The surface this binder covers on sordarin/hypoxysordarin biosynthesis cluster protein G, from Sordaria araneosa, consists of a short, largely hydrophobic helix, the charged residues beside it and the loop that runs on to the C-terminus.

Target sequence: MAGKEIQTPDQAEAFVAKVFDVLDSYDYTRFGEVLSTDLKYEGGLQKTSGLDNFINDIKASTQRMPGLQTSHSRYRTELTAEGTIYSEGHSNASLESNPGKVVTVPMIGVFKLDSEDGKIKEMRIYKDRLPFLALHQALPGMKANN

Starting design, an 87-residue minibinder: GSVPNSELDKLSGKELKAELKKILKLAKRLLKQAKKMNKKKDPKIEFYIEMLQELIARAEAAIAAPSSSIKADQIRHYNKAIKLITG

The binder's third and fourth helices cover target Leu130 and Leu133 and form salt bridges with target Arg64, Asp128 and Arg129, while its second helix follows the target's tail around Met142. All structures and binding effects described here are inferred by computation, not observed in experiments. Each variant is made from the current lead, the best design so far, and compared with it; edits always refer to the binder.

The first variant combines p.Met37Asp, p.Lys44Glu and p.Met51Val. Predicted affinity for the target worsens greatly. Binder Met37 originally touches target Met142, binder Lys44 lies along target His136, Gln137 and Leu139, and binder Met51 covers the short helix. The model cannot place the edited binder reliably, so no single edit can be blamed.

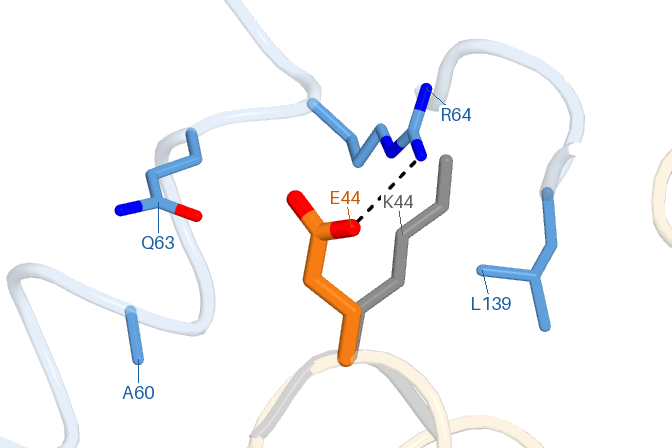
The p.Lys44Glu edit, with the old binder laid onto the new pose, the old side chain in gray, the new in orange, and target Ala60, Gln63, Arg64 and Leu139 in blue. Dashes in these pictures mark polar contacts in a single prediction; a bond that most other predictions lack is treated as absent in the text.

Per the model, binding after p.Ala34Met, p.Ile85Tyr and p.Thr86Lys moves sharply downward. All three original residues meet target Met142, and binder Ile85 also touches target Leu133. Larger side chains may crowd this area, but there is no dependable pose to confirm it.

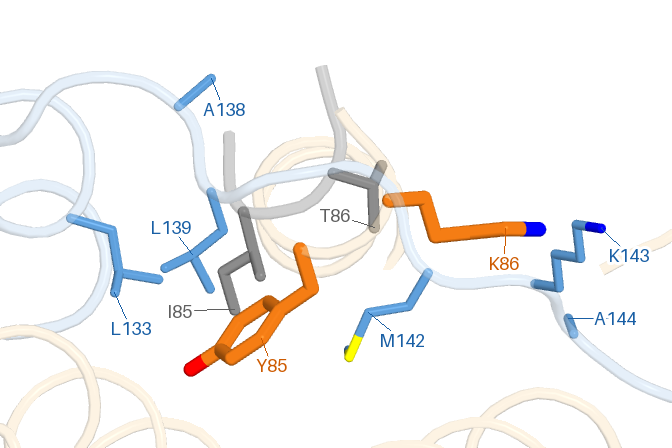
The p.Ile85Tyr and p.Thr86Lys edits with target Leu133, Leu139, Met142 and Ala144.

With p.Met51Val alone, the binder is predicted to hold the target far less tightly. Methionine reaches target Arg129, Leu130 and Leu133, whereas valine keeps only the leucines. A short, branched side chain probably fills this space poorly, and valine is also less suited to a helix.

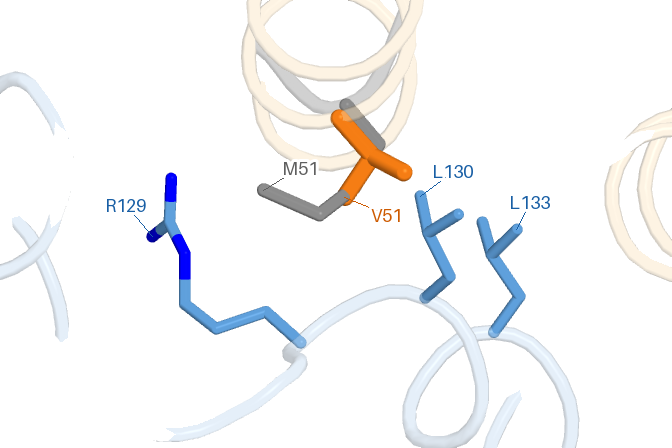
The p.Met51Val edit with target Arg129, Leu130 and Leu133.

Together, p.Lys44Ser, p.Met51Val and p.Arg58His appear in the model to impair binding severely. They replace the lysine along the target's loop, the methionine on its helix and the arginine paired with target Asp128, and no trustworthy pose emerges. The valine, harmful alone, could be enough to explain this.

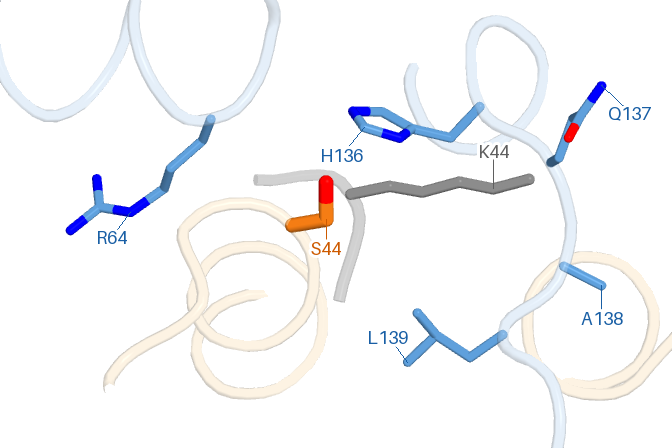
The p.Lys44Ser edit with target Arg64, His136, Gln137 and Leu139.

Next comes p.Lys44Asp. Predicted affinity is roughly maintained. The lysine's contacts along the loop, including a hydrogen bond to the backbone of target Gln137, give way to a hydrogen bond with target His136. A positive charge seems unnecessary here, and the starting design remains the current lead.

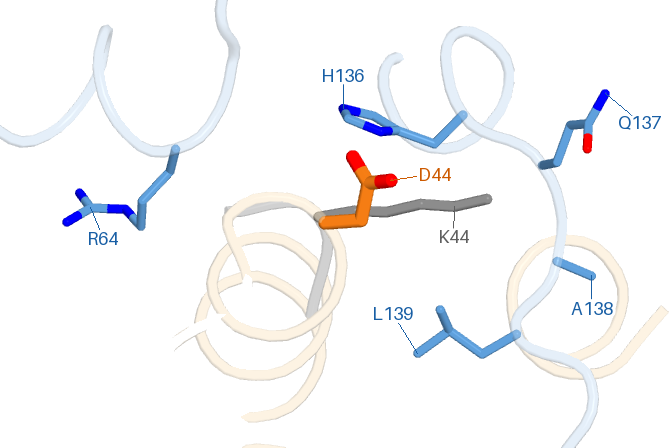
The p.Lys44Asp edit with target His136, Gln137 and Leu139.

Computed binding after p.Gly87Phe moves neither clearly up nor down. The binder's terminal glycine only grazes target Ala138, while phenylalanine rests against target Pro140. A backbone hydrogen bond between binder Ile85 and target Leu139 disappears, perhaps cancelling the benefit, and the edit is not kept.

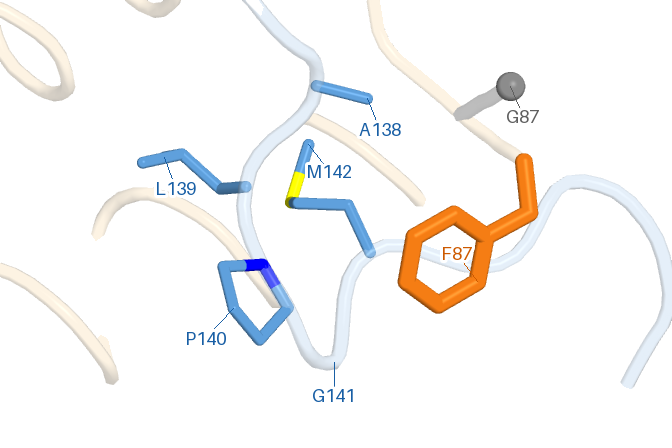
The p.Gly87Phe edit with target Ala138, Leu139 and Pro140.

With p.Phe47Val, the binder is expected to bind less tightly. The ring, on the third helix, nestles among target Met65, Phe132, Leu133 and His136; valine reaches only target Arg64 and His136. This mostly nonpolar site apparently needs a side chain large enough to span it.

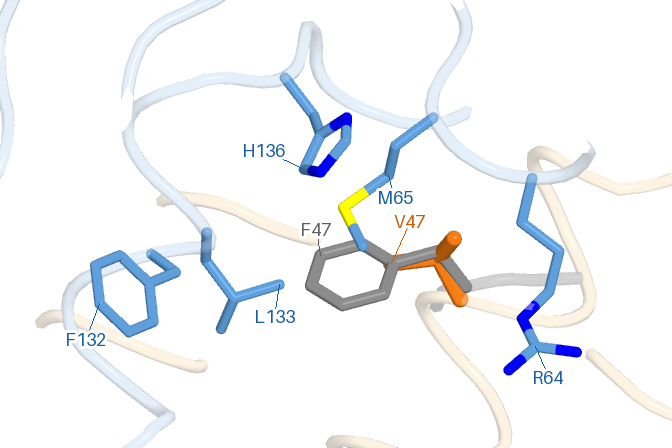
The p.Phe47Val edit with target Arg64, Met65, Phe132, Leu133 and His136.

The combination of p.Gln33Lys, p.Met51Phe and p.Leu84Lys is predicted to impair binding. Binder position 33 shifts its hydrogen bond from the backbone of target Lys143 to that of Gly141, and binder Phe51 keeps the methionine's partners. Binder Lys84 still lies against target Leu133 and Ala134 but brings a like charge near target Lys101. Repulsion is plausible, though this variant does not isolate it.

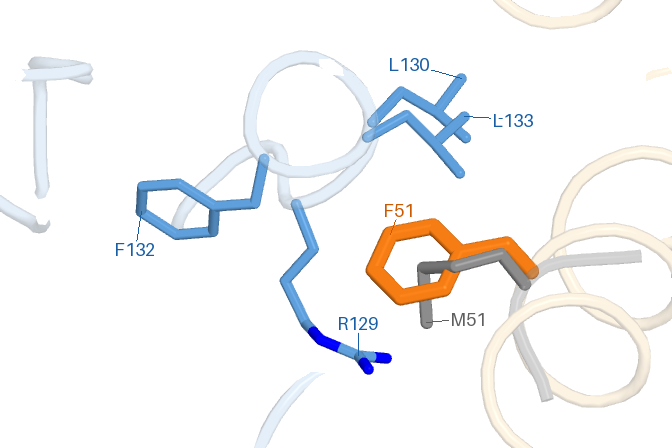
The p.Met51Phe edit with target Arg129, Leu130, Phe132 and Leu133.

Another variant carries p.Arg29Glu, p.Tyr48Val and p.Leu84Phe. Predicted affinity improves, making this the current lead. Binder Arg29 hydrogen-bonds to the backbone of target Lys143 and Ala144, whereas glutamate has no lasting partner. At binder position 48, valine keeps target Leu139 but gives up the tyrosine's contacts with Leu133, His136 and Gln137. Binder Phe84 meets target Leu133 and Ala134, as leucine does. These contacts do not explain the gain, and all three edits carry forward.

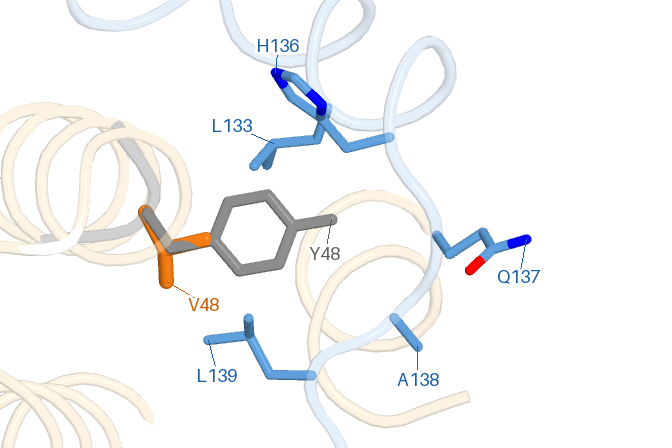
The p.Tyr48Val edit with target Leu133, His136, Gln137 and Leu139.

Per the model, binding after p.Pro43Gly, p.Leu55Met and p.His77Lys falls far below that of the current lead. Binder positions 43 and 55 almost lose touch with target Arg64 and Leu130, respectively. Binder His77 hydrogen-bonds to target Asp128 and leans on Pro131; lysine forms a salt bridge with the aspartate but leaves the proline. A looser fit around the target's helix may contribute, as may glycine's flexibility.

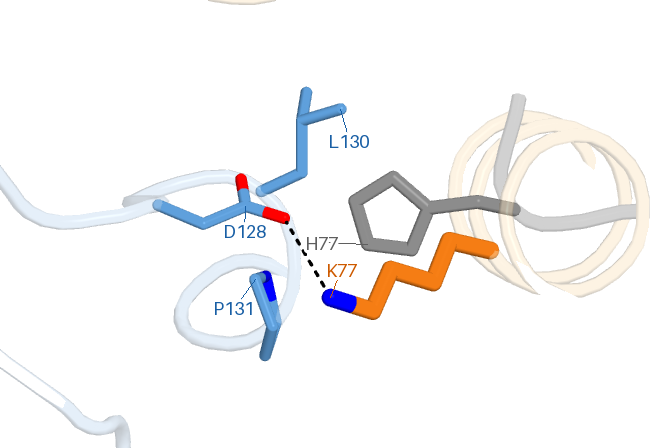
The p.His77Lys edit with target Asp128, Leu130 and Pro131.

With p.Glu46Asp, p.Ala59Val and p.His77Lys, the modelled binder holds on much less tightly. Binder position 46 retains target Arg64, and position 59 has no steady partner before or after. Binder Lys77 again pairs with target Asp128 and loses Pro131. Two large setbacks sharing this lysine make it a suspect, although neither tests it alone.

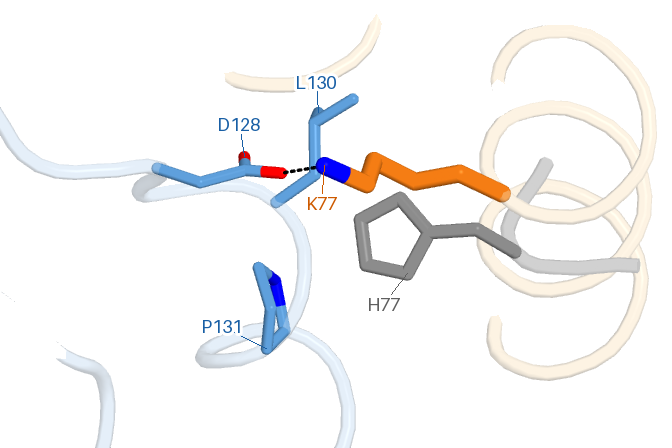
The p.His77Lys edit in this variant, beside target Asp128, Leu130 and Pro131.

On its own, p.Phe84Lys appears to impair computed binding. Both side chains reach target Leu133 and Ala134 from the fourth helix. Since the partners are unchanged, the likely cost is setting a charged residue against a nonpolar patch.

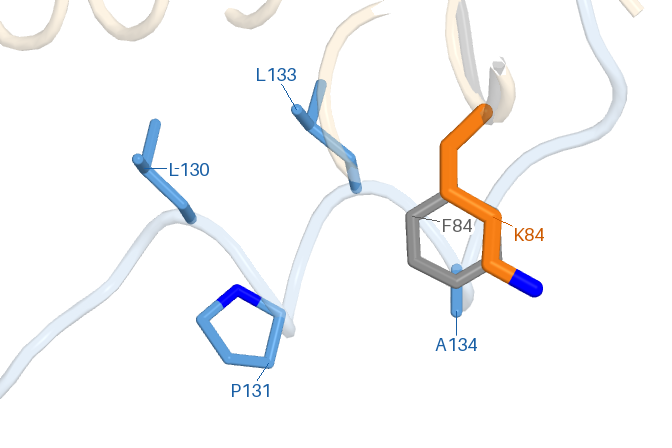
The p.Phe84Lys edit with target Leu130, Pro131, Leu133 and Ala134.

The next edit is p.Leu55Phe. Predicted affinity worsens greatly. Either residue touches target Leu130, but with the ring present, binder Tyr78 loses that leucine and binder His77 loses target Pro131. Extra bulk on the third helix may be displacing its neighbours on the fourth.

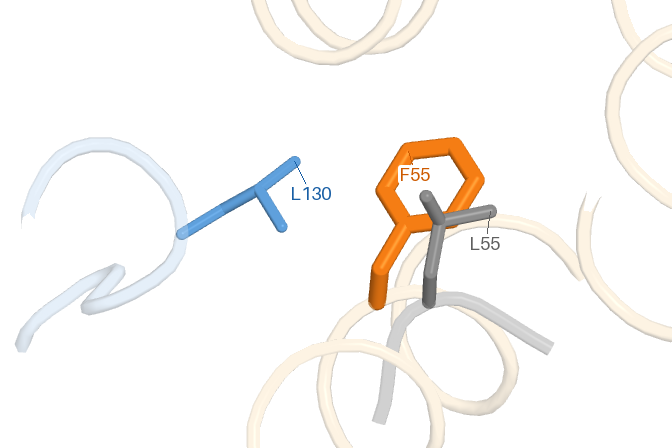
The p.Leu55Phe edit with target Leu130.

Modelled binding after p.Pro43Trp stays about level with the current lead. Proline, early in the third helix, touches target Arg64, and tryptophan extends to target Met65, Pro66 and His136 as well. Covering more surface brings no evident reward here, so proline stays.

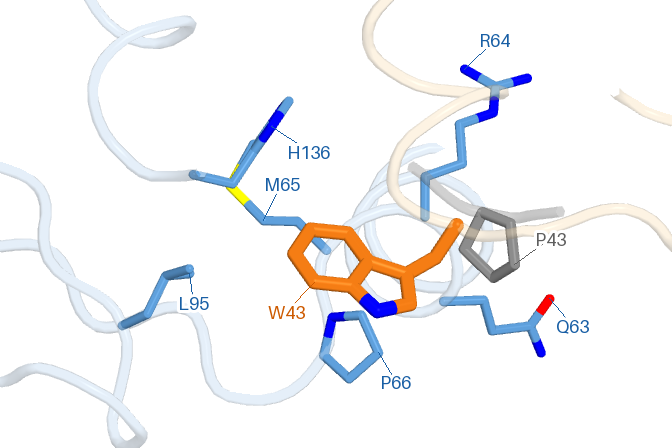
The p.Pro43Trp edit with target Arg64, Met65, Pro66 and His136.

With p.Pro43Tyr, the binder is predicted to bind about as tightly. Tyrosine keeps target Arg64 and adds Pro66, while binder Met37 and Lys44 part from target Met142 and His136, respectively. Again the position seems to accept a ring without profiting from it.

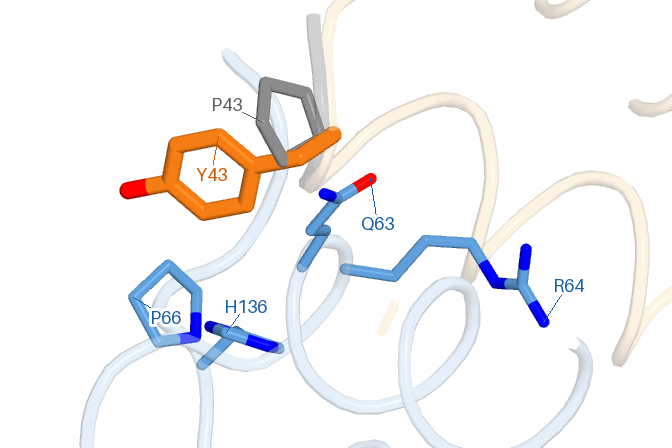
The p.Pro43Tyr edit with target Gln63, Arg64, Pro66 and His136.

The reversion p.Phe84Leu is predicted to improve binding, and it joins the current lead. Target Leu133 and Ala134 remain the partners, so leucine may simply fit them better than a rigid ring. This also suggests that the earlier gain comes from p.Arg29Glu, p.Tyr48Val or both, in spite of the phenylalanine that accompanies them.

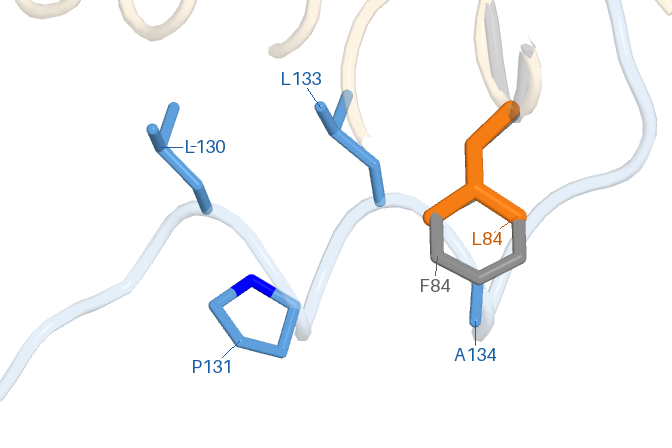
The p.Phe84Leu edit with target Leu130, Pro131, Leu133 and Ala134.

The following variant carries p.Arg58Gln. Predicted affinity improves, and this becomes the current lead. A salt bridge from the third helix to target Asp128 turns into a hydrogen bond. Neutral glutamine may cost less to withdraw from water, or sit more comfortably near target Arg129, while still engaging the aspartate.

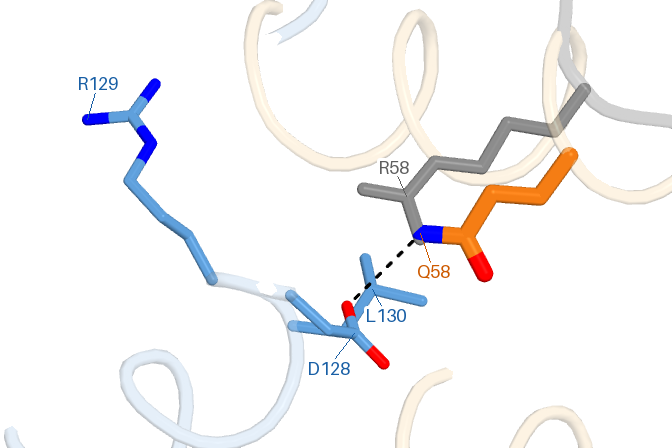
The p.Arg58Gln edit with target Asp128, Arg129 and Leu130.

Per the model, binding after p.Gln33Lys hardly moves. Lysine preserves the hydrogen bond to the backbone of target Lys143 and adds one to target Asn145, while binder Ala34 loses target Met142. A bond near the end of the target's tail may be worth little, and the edit is not kept.

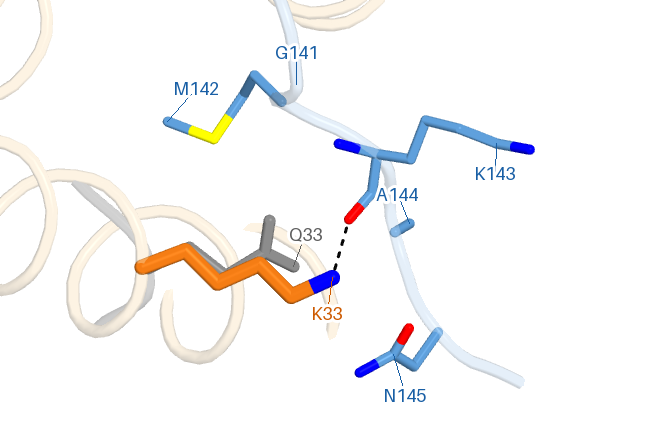
The p.Gln33Lys edit with target Met142, Lys143 and Asn145.

With p.Gln33Glu, p.Pro43Ile and p.Ile45Met, the binder is expected to bind far less tightly. Binder position 33 trades its hydrogen bond to target Lys143 for contact with Met142. Binder position 43 moves from target Arg64 and Pro66 to Leu139, and binder position 45 keeps target Leu139 and adds Met142. Target His136 also slips away from binder Lys44 and Phe47, suggesting a rearrangement along the loop that cannot be assigned to one edit.

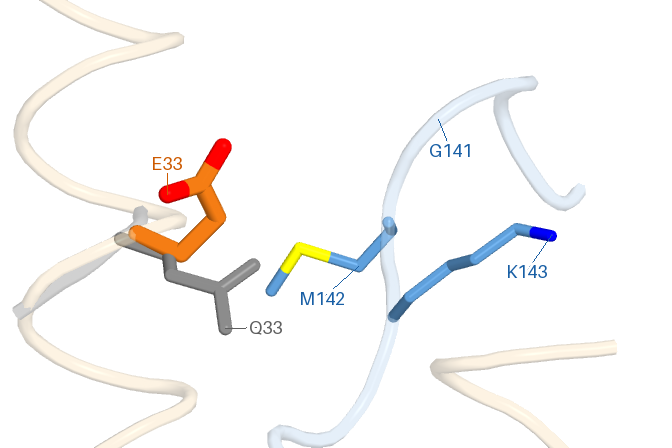
The p.Gln33Glu edit with target Gly141, Met142 and Lys143.

The best design overall carries p.Arg29Glu, p.Tyr48Val and p.Arg58Gln. Its interface is modelled with confidence, and its predicted binding is far better than that of the starting design.

Final sequence: GSVPNSELDKLSGKELKAELKKILKLAKELLKQAKKMNKKKDPKIEFVIEMLQELIAQAEAAIAAPSSSIKADQIRHYNKAIKLITG

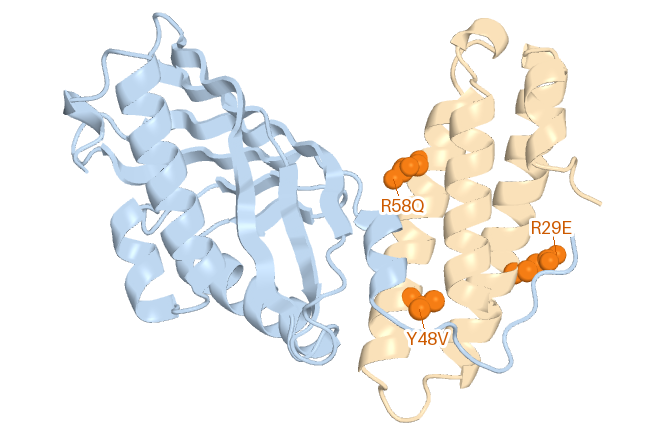
The whole final complex, with the target in pale blue, the binder in pale orange and the side chains that differ from the start as orange spheres.

Against this target, the predictions favor a closely fitted hydrophobic centre. On the binder, that means a large ring at 47 by target Met65 and Phe132, a long, flexible methionine at 51 across target Leu130 and Leu133, and leucines at 55 and 84. Around this centre, the favored design has neutral Gln58 and His77 hydrogen-bonding to target Asp128, with binder Glu50 and Glu54 facing the target's arginines. Binder Ala34, Met37, Ile85 and Thr86 surround target Met142, though none is tested alone. Binder Glu29 and Val48 are favored as a pair, while positions 33, 43, 44 and 87 tolerate the single edits tried without clear gain.

The predictions argue against shrinking binder position 47 or 51 to valine, placing phenylalanine at 55 or 84, and putting lysine at 84. Less certainly, because the evidence comes from combined edits, they also disfavor lysine at binder position 77 and added bulk around target Met142.